Changing a nanobody against probable N-acetyltransferase 14

The target is probable N-acetyltransferase 14: MIIRLATFNDIPQILTLVSNVIPTMKAAGNFQWNDDYPNKEVFTKDIDLNQLWVAEIDRAVAGVAAITTDQDAEYAQAGLDITETAIVTHRLAVNINYQGRGVAAALLIQAEQEAIRRGINTLRIDTNIANQATQKLFPKLGYVLAGEISLDLRPGLRFLCYEKRINHN

The starting nanobody, numbered sequentially along its chain: QVQLVETGGGLVQPGGSLKLSCAASGSTVSIFTMGWYRQAPGKQRELVATMFTDGSTKSEDSVKGRFTISRDNAKNTVYLQMNSLKPEDTAVYYCNANRRRYVPVDYWGQGTQVTVSS

A model of the two together, with the target as the first chain:
């Protein structure tokens, strides 16, 4: 498994990955993604900013994540200090044909490497309350549940916000 | 509803400096990731500098050390300071405001021409 920055050549496989996971998410009661988000334009901008990462297995895109410093103001609802710079992982997804292979964990480990490289001590992520897989994964990687939030851009949806601190004194 | 207007382009000699301005209306610049892009004739538009929502910045390798993005929230304006200009910096420069969360938006200005020639 190779963890690398995405290129524009990866976009067709990324869009296919997303289109294949959305029905599975909806079947599990998770409605955070739809035909308008995440879209080609979002991923193109992530690539422009050198924030989009892929997990590659046998030349296939097995997973994708945006590793950013863009955190939502709503994270304050969980008691988090939103003025602190943090690595925030968005748009984490695993190809349905590559599940159970440690793909999501590898992408989140890459987010820790980006935090270390940049001297950032804090990692944050949110997930829909219906997503049981991420709620099991995040604690195994040392993330601590901070609280439940709502996002102004998605009224009616509920999310769980997690934090991991590194470089403790 | 968000409008971006670039100003400050023009003709400059090699080694010279220019400061581009991007005045925003319809929303505040601090809630977006702001970017400066450029497009030379026959080439793809390329990112040159970014201002993230937390105020941190990045200049791309092609312009690193020469171009600096800045923001004045009181004027709702983003700037690109261009120093040590080279003929290869000749392009139309575009301001961009984007958000990539859930309801994505991507606003572009009309561009301002920068020409570096003796």
């Amino acid at each position: 498994m190779i963890i690398r920055l995405a290129t524009f050549n990866d976009i067709p496989q990324i869009l296919t990955l997303v289109s294949n996971v959305i029905p599975t998410m909806k079947a599990a009661g998770n409605f955070q993604w739809n035909d308008d988000y995440p879209n080609k334009e979002v991923f193109t901008k992530d690539i422009d900013l050198n924030q989009l990462w892929v997990a590659e297995i046998d030349r296939a895109v097995a997973g994708v994540a945006a590793i950013t410093t863009d955190q939502d103001a709503e994270y304050a609802q969980a008691g988090l200090d939103i003025t602190e710079t943090a690595i925030v992982t968005h748009r984490l997804a695993v190809n349905i044909n590559y599940q159970g292979r440690g793909v999501a964990a590898a992408l989140l480990i890459q987010a820790e490497q980006e935090a270390i490289r940049r001297g950032i001590n804090t990692l944050r992520i949110d997930t829909n309350i219906a997503n049981q897989a991420t709620q099991k994964l995040f604690p195994k990687l040392g993330y601590v549940l901070a609280g439940e939030i709502s996002l102004d851009l998605r009224p009616g949806l509920r999310f769980l916000c997690y934090e991991k601190r590194i470089n403790h004194n | 509803q968000v409008q971006l207007v670039e100003t400050g382009g023009g003709l400059v000699q090699p080694g010279g400096s220019l400061k581009l301005s991007c005045a925003a209306s319809g929303s505040t610049v601090s809630i977006f990731t702001m970017g400066w892009y450029r497009q030379a004739p026959g080439k793809q538009r390329e990112l040159v500098a970014t201002m993230f929502t937390d105020g941190s910045t990045k200049s791309e390798d092609s312009v690193k050390g020469r171009f600096t993005i800045s923001r004045d929230n009181a004027k709702n304006t983003v700037y690109l300071q261009m120093n040590s200009l080279k003929p290869e910096d000749t392009a139309v420069y575009y301001c961009n405001a984007n958000r990539r969360r859930y309801v994505p938006v991507d606003y572009w200005g009309q561009g301002t021409q920068v020409t570096v020639s003796s």

Nothing here is measured: all structures and effects on binding are a model's predictions.

1. What happens when R100L puts leucine in place of an arginine in the binder's CDR3 loop? Result: The modelled interface improves, and this design becomes the current lead. Arg100 forms salt bridges with target Asp46 and Asp70, but sits near the positive target Arg91. Leu100 gives up those bridges, keeps the backbone hydrogen bond to Arg91, adds one to target Tyr37, and rests against target Val42, Lys45 and Asp46. Relief of charge repulsion may outweigh the lost bridges.

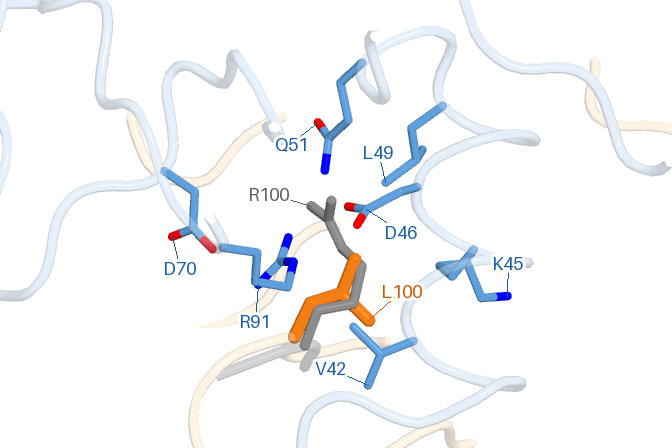
R100L, with the old side chain gray, the new one orange, and target residues including Asp46, Asp70 and Arg91 blue. Only one of the repeated predictions is pictured each time, with dashes for its possible hydrogen bonds; only those that persist from model to model count as bonds in the text.

2. How does the loop take L100F/V103G, which enlarges one side chain and removes another? Result: The modelled interface deteriorates sharply. No reliable pose emerges, so the contacts of Leu100, and of Val103 with target Leu153, have no counterparts to compare. Crowding by the ring or flexibility from glycine could be responsible.

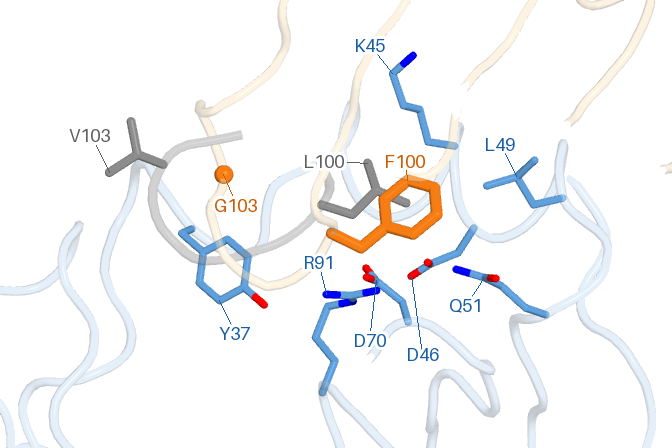
L100F/V103G, with target Tyr37, Lys45, Asp46 and Arg91.

3. What about R101Y/Y102F, at neighbouring CDR3 positions? Result: Predicted affinity decreases. Tyr101 hydrogen-bonds to target Asp126, but lacks arginine's salt bridges to target Asp72 and Asp126. Phe102 still meets target Leu151 and Phe159, while losing tyrosine's hydrogen bond to target Gln32 and its packing against target Tyr37 and Arg154. Either change could carry the cost.

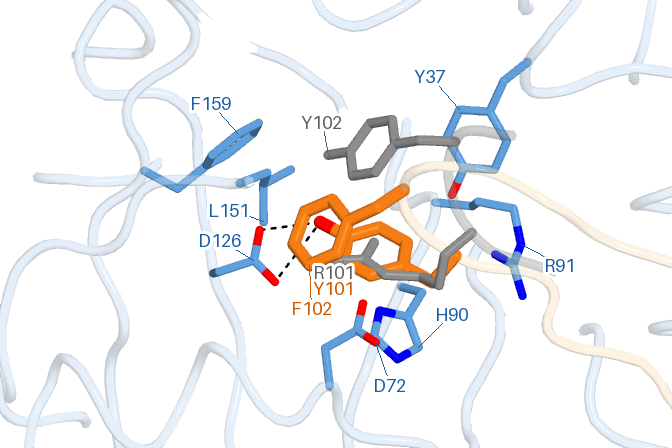
R101Y/Y102F, with target Asp72, His90, Asp126 and Phe159.

4. Suppose R101N makes that arginine a short, neutral amide? Result: Predicted affinity increases, and the change joins Leu100 in the current lead. Asn101 gives up the salt bridges, keeps the hydrogen bond and packing with target His90, and adds a hydrogen bond to target Arg91. Binder Tyr102 also switches its hydrogen bond from target Gln32 to Asp126. A compact polar group seems to suit this patch of mixed charge.

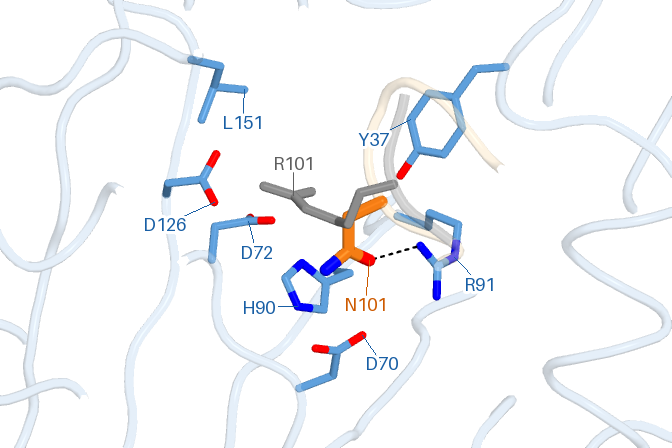
R101N, with target Asp72, His90, Arg91 and Asp126.

5. What follows from L100I/D106P, both in CDR3? Result: The pair is expected to hurt badly. The nanobody can no longer be placed with confidence, whereas the current lead sets Leu100 against target Val42 and Lys45 and pairs Asp106 with that lysine. Proline removes the charge and restricts the backbone, and isoleucine branches closer to the main chain, so either might disturb the loop.

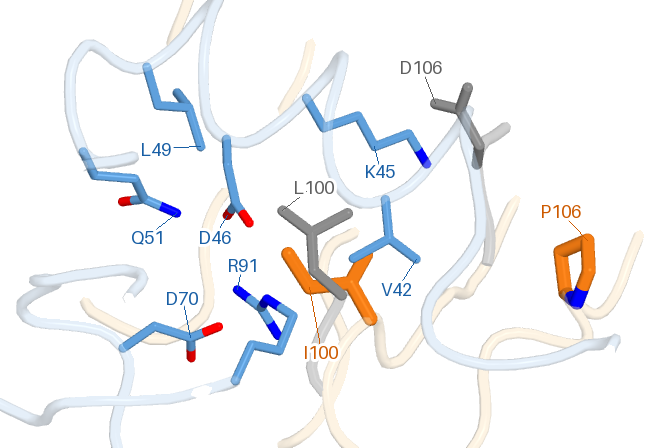
L100I/D106P, with target Val42, Lys45 and Arg91.

6. How does a positive charge earlier in CDR3, N98R, fare? Result: There is a large decrease in predicted affinity. Asn98 lies against target Lys45, but Arg98 finds no lasting partner. The nanobody shifts, and its Tyr37 and Asn96 lose their hydrogen bonds to Lys45. A long cation beside that lysine plausibly disrupts the polar groups gathered around it.

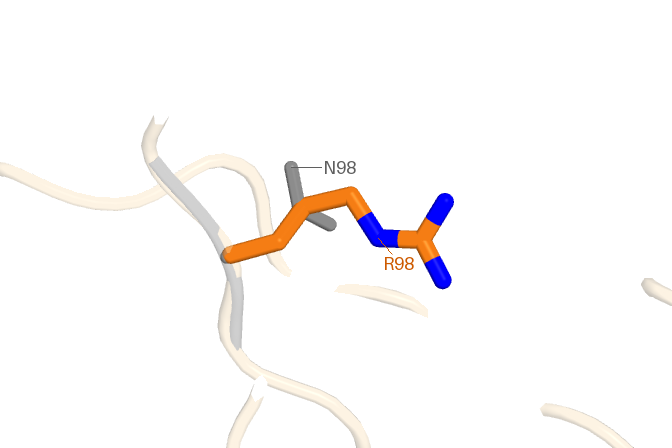
N98R, with the old binder laid onto the new pose and no target residue near enough to draw.

7. What if F52V in CDR2 accompanies L100I, giving F52V/L100I? Result: The modelled interface deteriorates greatly. Phe52 grazes target Leu49, Gln51 and Thr69, while Val52 makes no consistent contact. Ile100 keeps target Lys45 but loses target Val42 and the backbone bond to Arg91. Again the pose moves and hydrogen bonds to Lys45 disappear, though neither change can be blamed alone.

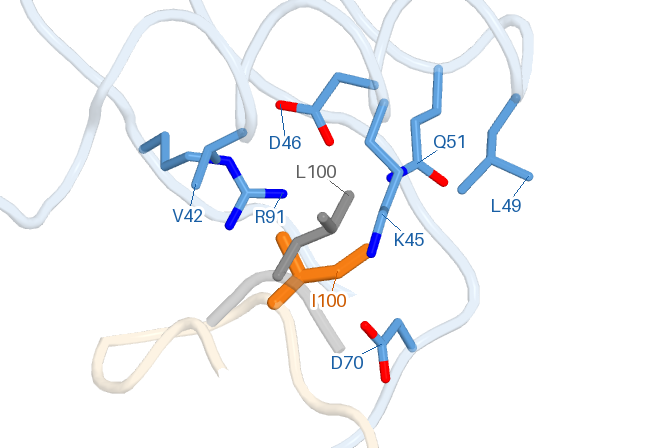
L100I, with target Val42, Lys45 and Arg91.

8. And L100Y on its own? Result: Predicted affinity decreases steeply. Tyr100 retains packing with target Val42 and Lys45 and gains hydrogen bonds to target Val42 and Asp46. However, the backbone bond to target Arg91 goes, as do binder Asp106's salt bridge to Lys45 and binder Thr33's contact with target Leu49. The larger ring may make its new bonds at the expense of more useful ones.

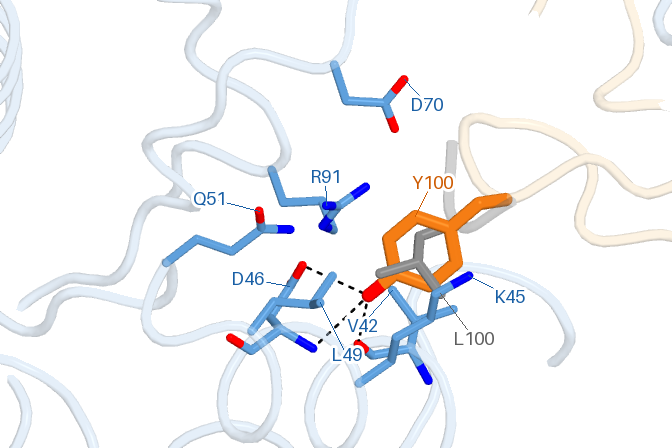
L100Y, with target Val42, Lys45, Asp46 and Arg91.

9. What comes of D54E/D106T, lengthening an acid in CDR2 and removing one in CDR3? Result: Together they are expected to hurt considerably. Asp54 only brushes target Thr69 and Thr85, and Glu54 meets target Thr83 in a shifted pose. Thr106 cannot keep the salt bridge to target Lys45, which also loses its bonds to binder Tyr37 and Asn96. Disruption around the lysine is a likely cause, but the changes are not separated.

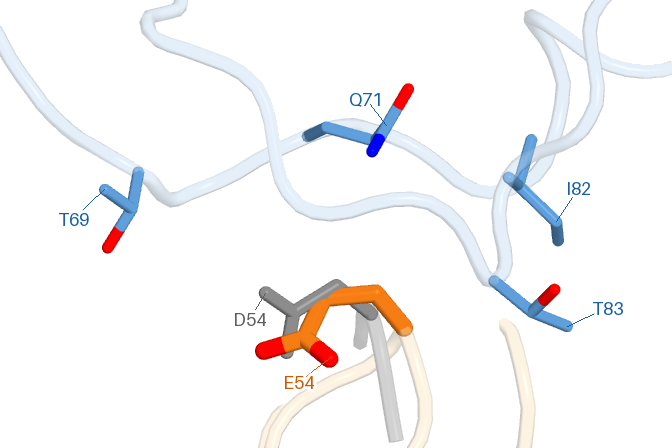
D54E, with the old binder laid onto the new pose, beside target Thr69, Gln71 and Thr83.

10. How does CDR3 respond to P104F? Result: The modelled interface deteriorates markedly. Pro104 sits against target Tyr37 and Val42, whereas Phe104 meets target Glu41 and Val42. Binder Tyr102 also loses its packing with target Tyr37. Proline's small, rigid ring probably helps shape the loop for this surface.

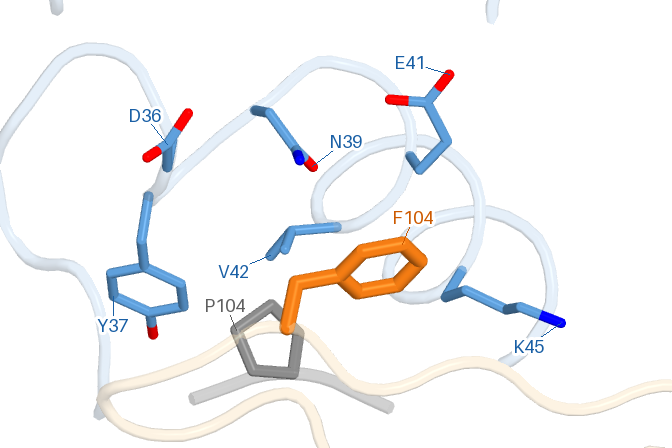
P104F, with target Tyr37, Glu41 and Val42.

11. What do the charge-preserving changes D54E/R99K do? Result: They are expected to help, and both enter the current lead. Where Asp54 scarcely reaches the target, Glu54 packs against target Thr69 and Thr85, hydrogen-bonds to Thr69 and forms a salt bridge with target Arg118. Neither arginine nor lysine at CDR3 position 99 holds a stable contact. The contacts point to glutamate's extra reach, although this round does not isolate it.

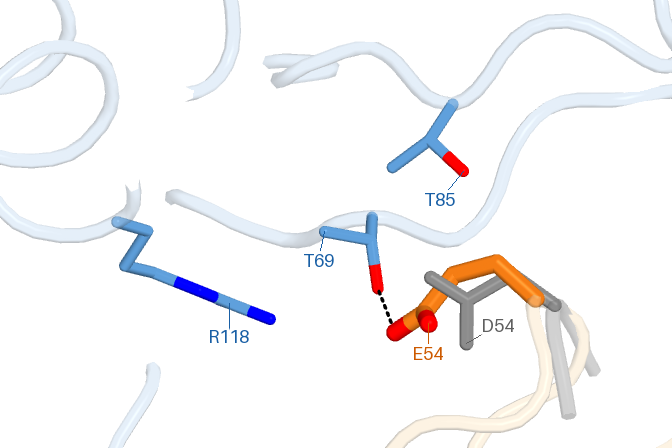
D54E, with target Thr69, Thr85 and Arg118.

12. What is the effect of smaller side chains in both loops, F52I/N101S? Result: A large decrease in predicted affinity follows. Ile52 loses phenylalanine's packing with target Leu49. Asn101 by now hydrogen-bonds to target Asp70, His90 and Arg91, while Ser101 makes only glancing contacts. Serine may be too short, but the change at position 52 clouds that reading.

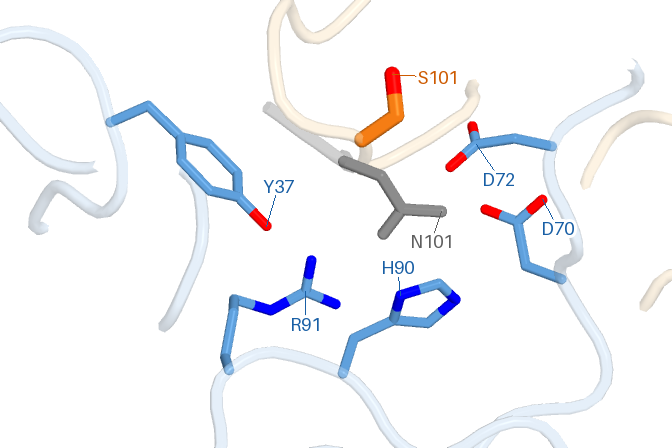
N101S, with target Asp70, His90 and Arg91.

13. What, then, does F52I do alone? Result: The modelled interface deteriorates severely. Ile52 leaves target Leu49 and only skims target Thr69, while binder Glu54 loses its hydrogen bond and packing with that threonine. The aromatic ring appears both to cover Leu49 and to position CDR2. This change could therefore account for the previous outcome without serine.

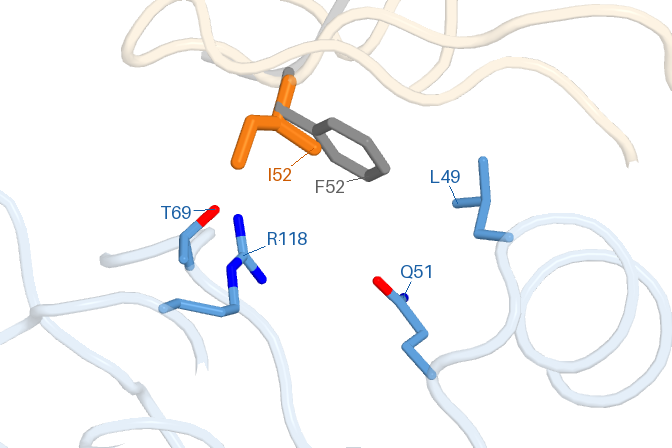
F52I, with target Leu49, Thr69 and Arg118.

14. How about added hydrophobic bulk in CDR2 and CDR3, with T53M/L100F? Result: Predicted affinity decreases greatly. Met53 lies against target Asp70, which Thr53 hardly reaches. Phe100 keeps leucine's contacts and adds target Val42 and a backbone bond to target Tyr37, though binder Tyr102 stops packing against that tyrosine. These contacts do not readily explain so large a loss.

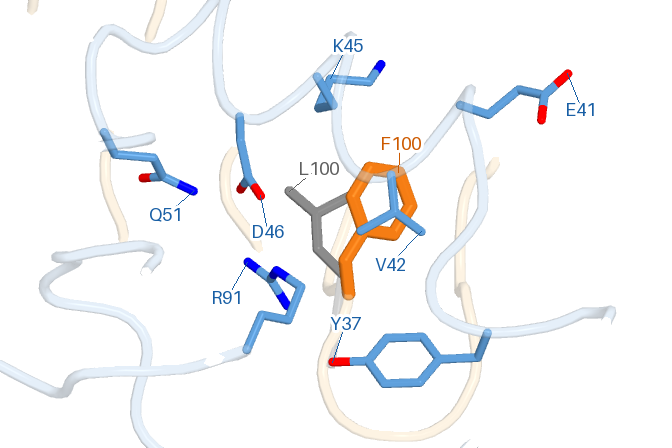
L100F, with target Tyr37, Val42, Lys45 and Arg91.

15. What happens when T50S removes a methyl group in CDR2? Result: Predicted affinity is essentially unchanged, and the current lead keeps threonine. Thr50 rests against target Leu49, while Ser50 only brushes it. The methyl seems to contribute little.

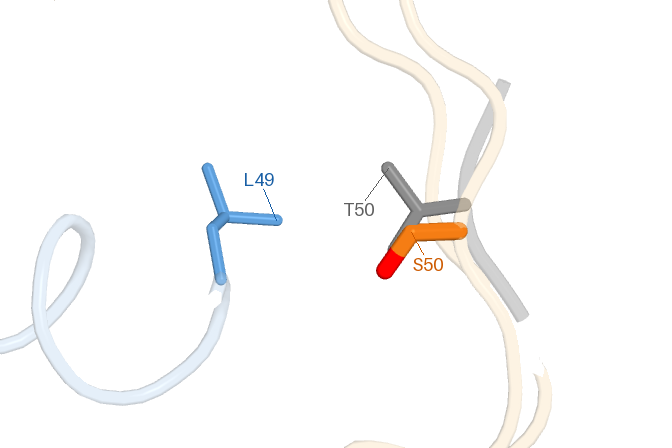
T50S, with target Leu49.

16. What if E54G removes a CDR2 side chain altogether? Result: This is expected to hurt substantially, so glutamate stays. Gly54 loses the contacts with target Thr69 and Thr85 and the salt bridge to target Arg118. This supports a contribution from the glutamate side chain, though glycine may also loosen the loop.

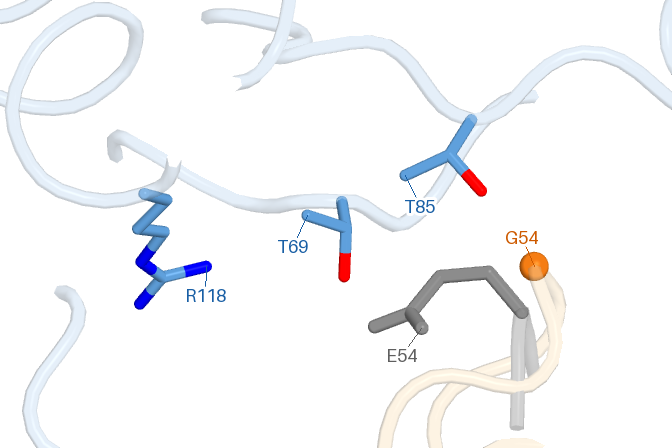
E54G, with target Thr69, Thr85 and Arg118.

The best design overall carries D54E/R99K/L100 from R100L/N101 from R101N, that is, D54E/R99K/R100L/R101N relative to the start. Its interface is confidently modelled and predicted to be far better than the original.

Its sequence is: QVQLVETGGGLVQPGGSLKLSCAASGSTVSIFTMGWYRQAPGKQRELVATMFTEGSTKSEDSVKGRFTISRDNAKNTVYLQMNSLKPEDTAVYYCNANKLNYVPVDYWGQGTQVTVSS

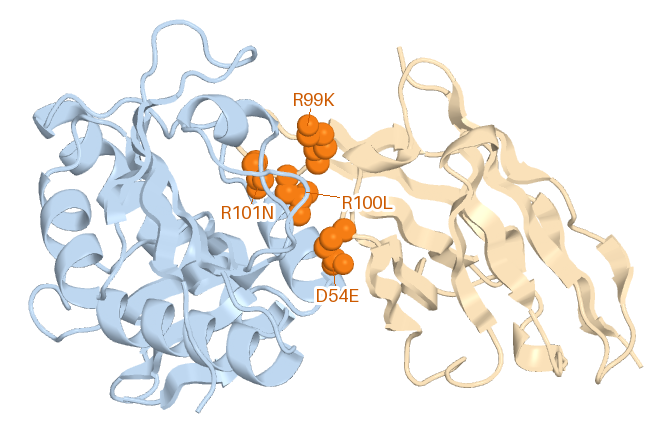
The final complex, with the target pale blue, the binder pale orange, and the side chains of D54E/R99K/R100L/R101N as orange spheres.

So what does this target want? The predictions favor polar and acidic partners around target Lys45: framework Tyr37 and CDR3 Asn96, Asn98 and Asp106 of the binder. Near target Arg91 they prefer neutral, moderately sized residues, Leu100 and Asn101, to arginines. Binder Tyr102 supplies a ring against target Tyr37, Leu151 and Phe159 and a hydrogen bond to target Asp126, with compact Pro104 alongside. In CDR2, they favor aromatic Phe52 against target Leu49 and a long acid, Glu54, reaching target Thr69 and Arg118, while position 50 accepts threonine or serine.

Single changes argue against isoleucine at binder position 52, glycine at 54, arginine at 98, tyrosine at 100 and phenylalanine at 104. Replacing Asp106, or putting isoleucine or phenylalanine at 100, also looks unfavorable in the predictions, though that evidence comes only from paired changes.